Engineer: The target is a peptidase M23 domain-containing protein from an Acidobacteriota bacterium, possibly just one domain: MARIFPLKVKVDSYKSNYSCRFGAPRNDGRKHGGVDLAANVGADVFAVGDGVVVEAAGGFDKYGTSVIVPPMKRVGDFVEMGELIAKVGKQPGGTQLHLEMYDGTESGQFLQPGNLPYKRRGNIVDPTPFMDSWQPK

The starting antibody Fv, numbered sequentially along each chain, is: VH: EVQLVESGGGLVQPGGSLRLSCAASGYTFSDLVINWVRQAPGKGLEWVGWINAADGDTTYAADFKRRFTFSLDTSKSTAYLQMNSLRAEDTAVYYCAKLYSSDYGPIPYFDVWGQGTLVTVSS VL: DIQMTQSPSSLSASVGDRVTITCSASQDISENVNWYQQKPGKAPKVLIYFADYLESGVPSRFSGSGSGTDFTLTISSLQPEDFATYYCQQSYDLPFTFGQGTKVEIK

Folding the sequences together gives this model.
């Protein structure tokens, strides 16, 4: 399956900025469950692949489009790879795109307070190799 | 409200060893990332490293990782800094400090500090 | 390691003065700078994080600015309780590093 990077700029933050890395420590004994892609407010966010929106305020699956952003799409909308789906908003705590990835078809809430270290569904995966692979040269 | 209290400082001879304690209260201990920061007399601040109380993960600044070791006693809500092969340049006030790093905060910083404990390495 | 260089090393000022302290990073660190205040015999206390965010409970006369390599802490009208040493600190990469400090003294 072809995939693309969700931003039109080269982003190093998920490696160069320690706190943006998967696994970086967070408050409450948790580790960062995704990567943070530094971006300006208003930057366009594109679907990484074909998929269906499963949650408007944020959502993830392994092979669909899952992006935690203010939504421009509604639950049930189809998206095509490369389609504009959101813009980076000004949120409490910064100007970035937070991306989480999950392997497989498990269902239910992404947030699982008892599942250390990420406090997420157990099928969460490190997005770093995918970001490295998808990032345009 | 989180409070951190260092103890165990004192006078020690070069080549000696000393264990510092950082006792935490007012927060769930396993939620803390405890940093050690030192300050030589009349000098600036130097990060030594951290220990994550949730799982024991450690990171050390390169100058310290051969001689300094972090550990935990979760039953006492206490982090330890074991210092070995001490040198005169290790003379400093040693602080423990809590890392603040929220998903909604853009970068980590040290939001709570202990009062410090003085280590003097002298013959 | 990322070096943080503060200027000036010390300054003398009067109550009511505007005080500016600068900090330069040895590489682009985006906005990943924090500022701390330290009074004699006390631990540091955070004032500003992420270059320009004010920590809760810190007076609004403190402000920060900058990005990339050059950062500024400003005290708009110096008060008697502001005489202290100020440190910048980068949290862009490990090891975390601090500037050498700027001592603000009463004139």
């Amino acid at each position: 399956m072809a995939r693309i990077f969700p931003l039109k700029v080269k982003v190093d933050s998920y490696k160069s900025n320690y706190s943006c890395r998967f696994g970086a420590p967070r408050n409450d004994g948790r580790k960062h469950g995704g990567v943070d892609l530094a971006a300006n407010v208003g930057a366009d966010v594109f679907a990484v692949g074909d998929g269906v929106v499963v949650e408007a305020a944020g959502g993830f699956d392994k092979y669909g489009t899952s992006v935690i952003v203010p939504p421009m799409k509604r639950v049930g909308d189809f998206v095509e790879m490369g389609e504009l789906i959101a813009k980076v908003g000004k949120q409490p705590g910064g100007t970035q795109l937070h991306l989480e990835m999950y392997d497989g078809t498990e269902s239910g809430q992404f947030l699982q307070p008892g599942n250390l270290p990420y406090k997420r569904r157990g099928n969460i995966v490190d997005p770093t190799p995918f970001m490295d692979s998808w990032q345009p040269k | 409200e989180v409070q951190l209290v260092e103890s165990g400082g004192g006078l020690v001879q070069p080549g000696g060893s000393l264990r510092l304690s950082c006792a935490a209260s007012g927060y769930t201990f396993s939620d803390l990332v405890i940093n050690w920061v030192r300050q030589a007399p009349g000098k600036g601040l130097e990060w030594v490293g951290w220990i994550n109380a949730a799982d024991g993960d450690t990171t050390y600044a390169a100058d310290f990782k051969r001689r300094f070791t972090f550990s935990l006693d979760t039953s006492k809500s206490t982090a330890y800094l074991q210092m070995n092969s001490l040198r005169a340049e290790d003379t400093a006030v040693y602080y423990c400090a809590k890392l603040y790093s929220s998903d909604y905060g853009p970068i980590p910083y040290f939001d709570v500090w202990g009062q410090g404990t003085l280590v003097t390495v002298s013959s | 390691d990322i070096q943080m260089t503060q200027s000036p090393s010390s300054l003398s000022a009067s109550v009511g003065d505007r005080v500016t302290i600068t900090c330069s990073a040895s590489q682009d660190i985006s906005e990943n700078v924090n500022w701390y205040q330290q009074k004699p015999g006390k631990a540091p206390k955070v004032l500003i994080y992420f270059a320009d965010y004010l920590e809760s409970g810190v007076p609004s006369r403190f402000s920060g600015s900058g990005s990339g390599t050059d950062f500024t802490l400003t005290i708009s009208s110096l008060q008697p309780e502001d005489f202290a040493t100020y440190y910048c600190q980068q949290s862009y990469d490990l090891p975390f590093t601090f500037g050498q400090g700027t001592k603000v003294e009463i004139k």

Analyst: All structures and effects on binding here are computed, not measured.

Engineer: What happens with heavy V33->I, heavy D55->S and light D93->W?

Analyst: The variant ranks far lower and has no reliable pose. Heavy V33 only grazes target P25, but heavy D55 and light D93 form salt bridges with target K31 and R21. Removing both charges may hurt, though no single mutation can be blamed.

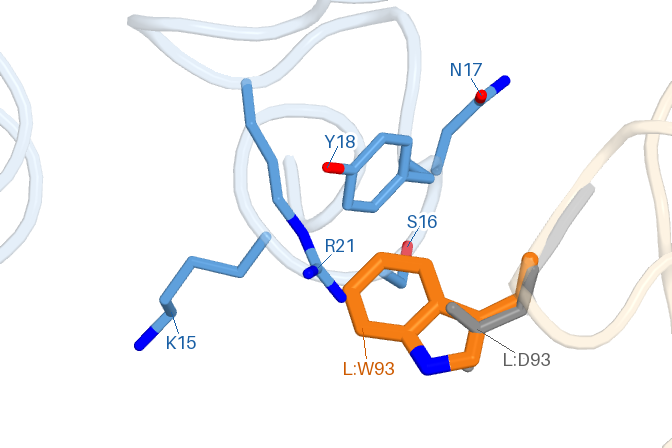
Light D93->W, overlaid on the template's pose near target Y18 and R21, with the old side chain gray, the new one orange and target residues blue. Each close-up shows one of several predicted models, with close polar atoms joined by dashes; the text goes by what most predictions agree on, which may be fewer bonds.

Engineer: And heavy D31->N, heavy D103->E and light Y92->H?

Analyst: This also ranks far lower, with no dependable pose. In the template, heavy D31 meets target D28 and G29, heavy D103 in CDR-H3 pairs with target R26 and R30, and light Y92 lies against target S16 and N17. The substitutions look mild, but together they may upset contacts that need precise geometry.

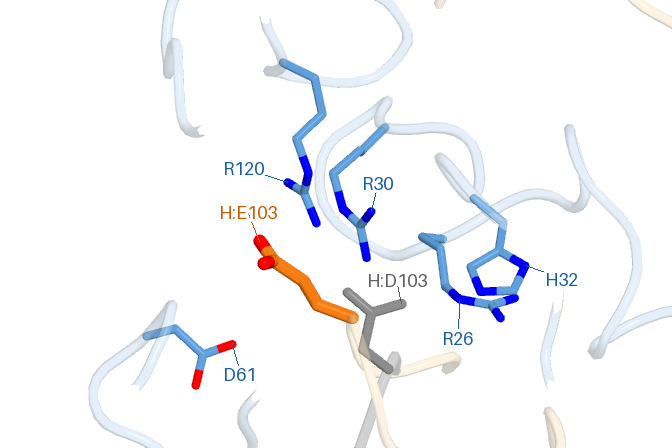
Heavy D103->E near target R26 and R30.

Engineer: What about heavy P106->Y alone, in CDR-H3?

Analyst: Predicted binding is far weaker, and the pose becomes uncertain. The proline rests against G93 in a target loop. A bulky, rigid aromatic ring may not fit there.

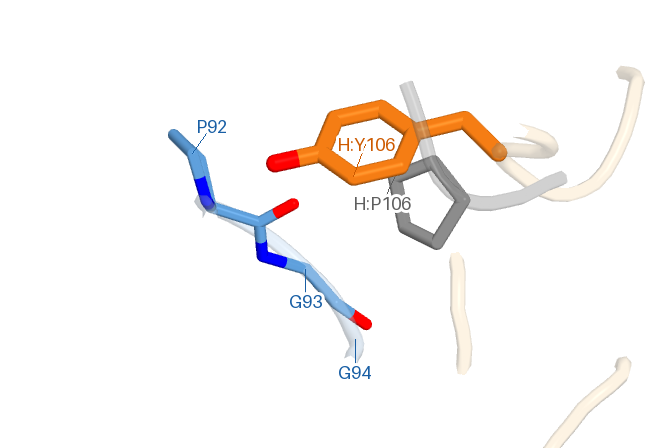
Heavy P106->Y beside target P92, G93 and G94.

Engineer: And light D93->G, in CDR-L3?

Analyst: It ranks about the same, so the template stays. The salt bridge to target R21 disappears, and glycine just brushes target Y18. That charge pair appears dispensable, perhaps because water competes well for it.

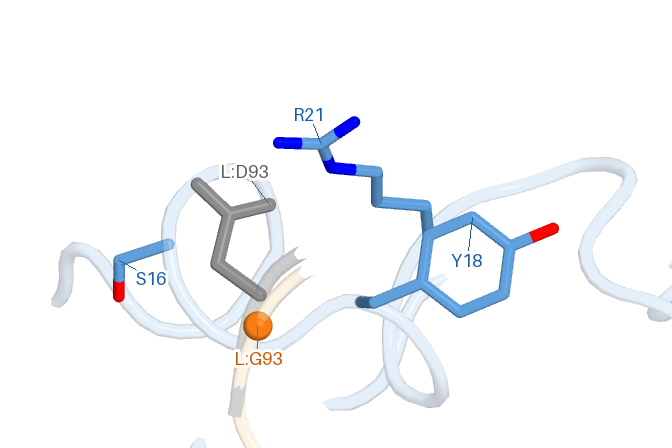
Light D93->G near target S16, Y18 and R21.

Engineer: How do heavy D103->G, light S91->R and light L94->V fare?

Analyst: They rank far lower, without a trustworthy pose. Glycine cannot keep heavy D103's salt bridges, valine shortens the side chain that meets target Y18, and arginine adds bulk where light S91 skims target N17. Any of these could contribute.

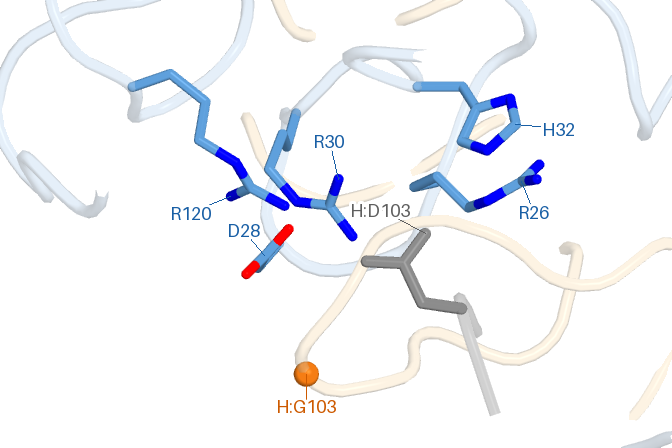
Heavy D103->G, overlaid on the template's pose near target R26 and R30.

Engineer: What does heavy P106->R do?

Analyst: It ranks higher and becomes the template. The contacts do not explain why: arginine only grazes target P92 and G93, and heavy S101 stops packing against target R26. Since tyrosine fares badly here, a flexible polar chain may suit the site better than a large ring.

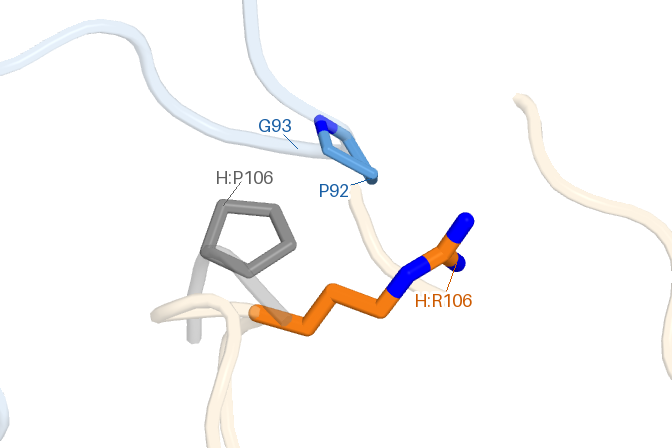
Heavy P106->R beside target P92 and G93.

Engineer: Next, heavy N52->E, heavy S101->A and light S91->G?

Analyst: This variant is predicted to bind more tightly, and all three mutations carry forward. In CDR-H2, heavy N52 scarcely reaches target P25 and K31, whereas glutamate packs against the proline and forms a salt bridge with the lysine. Heavy A101 gives up serine's hydrogen bond to the target P25 backbone, but keeps the backbone bonds to target N27 and nestles against target R26. Light G91 makes no lasting contact, and some packing with target Y18 and F60 is lost elsewhere. The glutamate is a plausible contributor, but is not isolated.

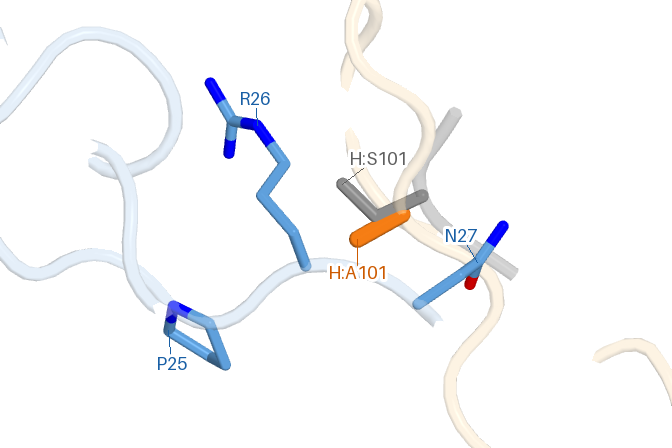
Heavy S101->A beside target P25, R26 and N27.

Engineer: And heavy A101->L with heavy D103->S?

Analyst: The pair ranks far lower, and no pose is convincing. Serine lacks the charge that pairs with target R26 and R30, while leucine may crowd the close backbone approach to target N27.

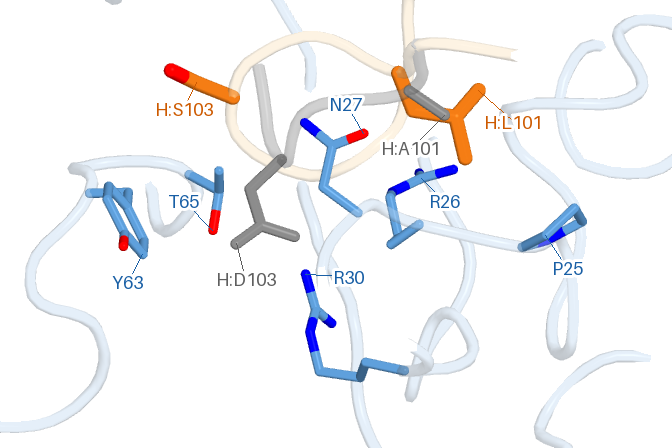
Heavy D103->S and A101->L, overlaid on the template's pose near target R26, N27 and R30.

Engineer: What about heavy V33->I, E52->D and S102->K?

Analyst: That ranks lower. Heavy I33 gains packing with target P25 and R26, and heavy Y27 and D31 pick up contacts. However, the shorter heavy D52 keeps the salt bridge to target K31 while losing target P25. Heavy K102 loses the backbone hydrogen bond to target R26 and brings a like charge near it, and heavy Y100 leaves target N27. The losses seem to outweigh the gains.

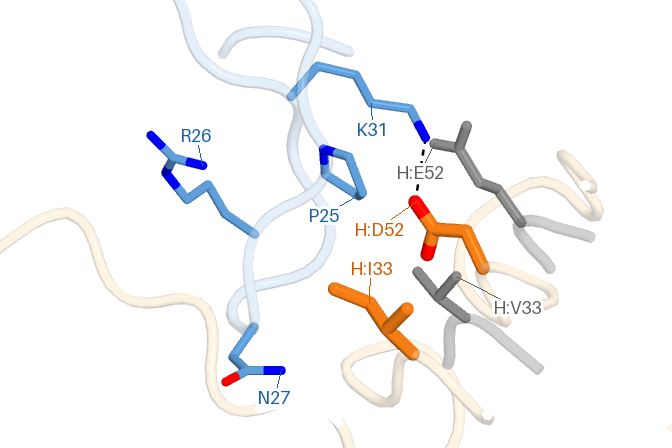
Heavy E52->D and V33->I near target P25, R26 and K31.

Engineer: And heavy D31->Y with heavy R106->P?

Analyst: Weaker binding is predicted. Heavy Y31 touches target D28 just as aspartate does. In this template, heavy R106 has a backbone hydrogen bond to target S19; proline, which lacks a backbone NH, loses it and returns to target G93. Heavy Y104 also loses target P92. This fits the earlier preference for arginine, although the tyrosine may contribute.

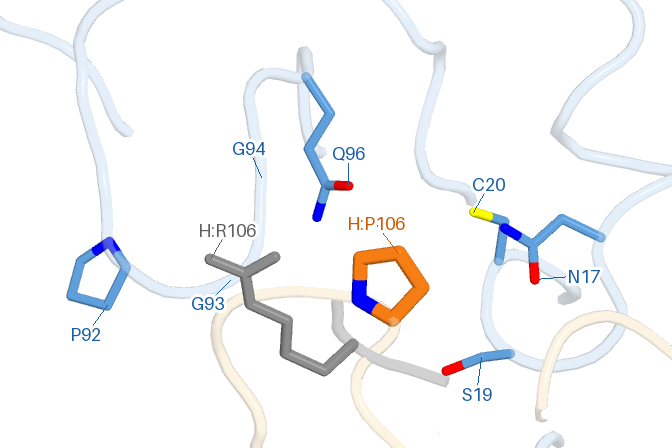
Heavy R106->P near target S19, P92 and G93.

Engineer: How about heavy A54->P and light L94->I?

Analyst: The variant ranks far lower. Heavy 54 still meets target G29 and light 94 still meets target Y18, so the contacts offer no explanation. Proline might strain CDR-H2, or isoleucine's branching might fit poorly.

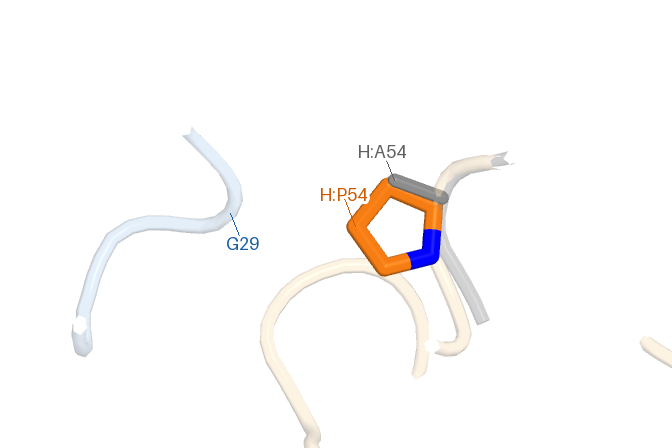
Heavy A54->P beside target G29.

Engineer: What comes of heavy E52->M and P108->M?

Analyst: It ranks higher, and both methionines join the template. Heavy M52 trades the salt bridge for packing against target K31 and keeps target P25, while heavy D55 and D57 still pair with that lysine. Heavy M108 spans target S19 and P25, where proline only skims S19. Elsewhere, heavy G105 gains a backbone hydrogen bond with target G94, and heavy D57 and D103 settle against target K31 and R26. Flexible nonpolar chains may fill the space around target P25 better, but the credit cannot be divided.

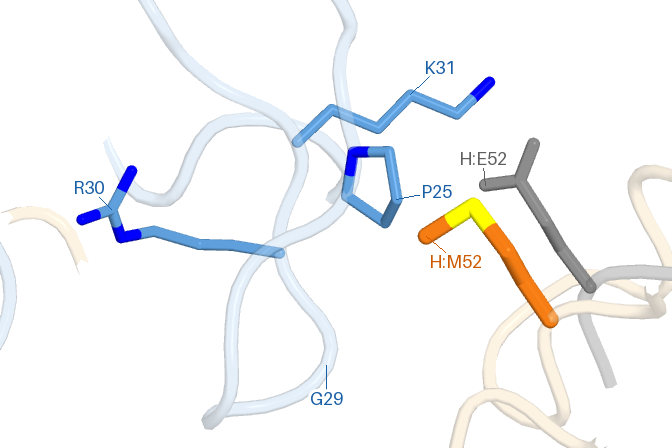
Heavy E52->M near target P25 and K31.

Engineer: And heavy K98->N with light N32->R?

Analyst: They rank far lower. Heavy 98 loses a faint contact with target N27, and light 32, in CDR-L1, remains marginal at target N17. The larger changes are indirect: heavy G105 and R106 lose their contacts with target G94, and heavy D103 its packing against target R26. One or both original residues may help position CDR-H3.

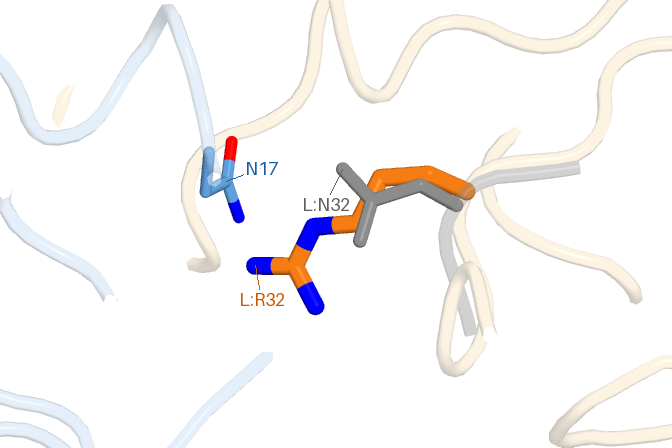
Light N32->R beside target N17.

Engineer: What about heavy S30->N, heavy L99->E and light L94->Q?

Analyst: Binding is predicted to be far weaker, with no settled pose. Heavy S30 is peripheral, near target G29, but heavy L99 and light L94 cover target P25 and Y18. Putting polar groups against those rings is a likely cost.

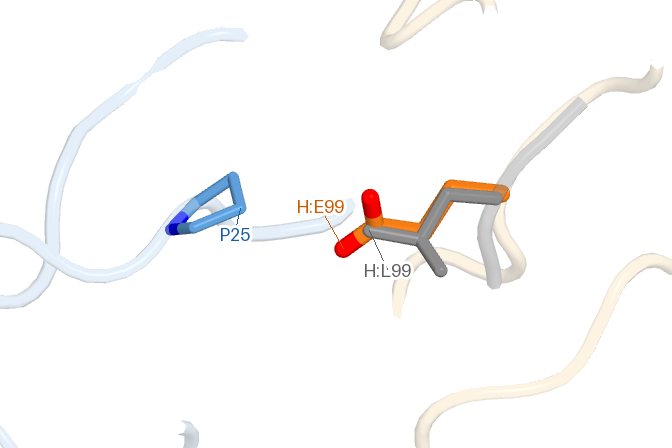
Heavy L99->E, overlaid on the template's pose beside target P25.

Engineer: And heavy G105->Y with light Y92->A?

Analyst: This one ranks lower. Heavy Y105 reaches target P92 and G93 but forfeits the backbone bond with target G94, and heavy D103 loses packing against target R26. Light A92 keeps its backbone bond with target Y18, yet loses tyrosine's hydrogen bond to target S16 and its packing against S16 and N17. The new ring apparently cannot make up for those losses.

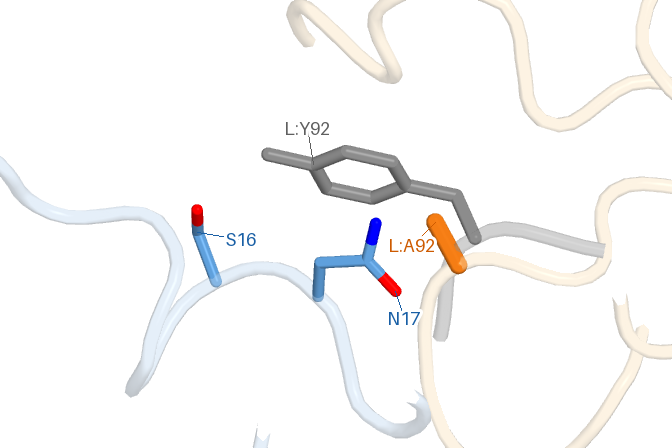
Light Y92->A beside target S16 and N17.

Engineer: How do heavy D31->T, L99->P and A101->L compare?

Analyst: They rank lower than the template. Heavy T31 still meets target D28, but heavy P99 lets go of target P25. Heavy L101 touches target P25 and R26 while losing the backbone bonds to target N27. Heavy Y100 also leaves N27, and heavy D103 loses its salt bridge to target R26. Despite new contacts from heavy Y104, heavy R106 and light D93, this suggests a less favorable seating of CDR-H3.

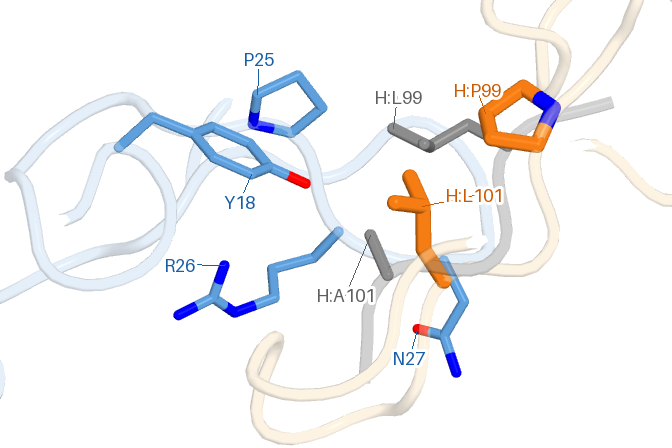
Heavy A101->L and L99->P near target P25, R26 and N27.

Engineer: Which design is best overall?

Analyst: The template carrying heavy N52->M, S101->A, P106->R and P108->M, plus light S91->G. It ranks far higher than the start, with a confidently predicted interface: VH: EVQLVESGGGLVQPGGSLRLSCAASGYTFSDLVINWVRQAPGKGLEWVGWIMAADGDTTYAADFKRRFTFSLDTSKSTAYLQMNSLRAEDTAVYYCAKLYASDYGRIMYFDVWGQGTLVTVSS VL: DIQMTQSPSSLSASVGDRVTITCSASQDISENVNWYQQKPGKAPKVLIYFADYLESGVPSRFSGSGSGTDFTLTISSLQPEDFATYYCQQGYDLPFTFGQGTKVEIK

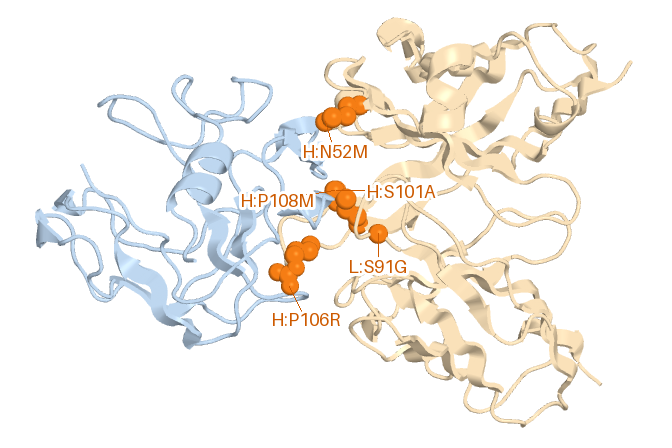
The whole final complex, with the target pale blue, the binder pale orange and side chains that differ from the start as orange spheres.

Engineer: So what does this target want from a binder?

Analyst: The predictions favor nonpolar cover for target P25, from heavy W50, M52, L99 and M108, and for target Y18, from heavy W50 and light L94. They favor aspartates at heavy 55 and 57 facing target K31, and at heavy 103 facing target R26 and R30. The charge at light 93 seems optional.

Small residues at heavy 101 and 105 go with backbone bonds to target N27 and G94, and tyrosine at light 92 suits target S16 and N17. Arginine is preferred at heavy 106, where it ends up against target C20 and G94 and hydrogen-bonds to target T95 and Q96. Heavy Y104 and light F50 and Y53 also line that target loop.

The clearest thing to avoid is tyrosine at heavy 106. On the weaker evidence of combined mutations, the predictions also discourage replacing heavy D103, either leucine at heavy 99 or light 94, enlarging heavy 101 or 105, and the pairings of heavy A54->P with light L94->I and heavy K98->N with light N32->R.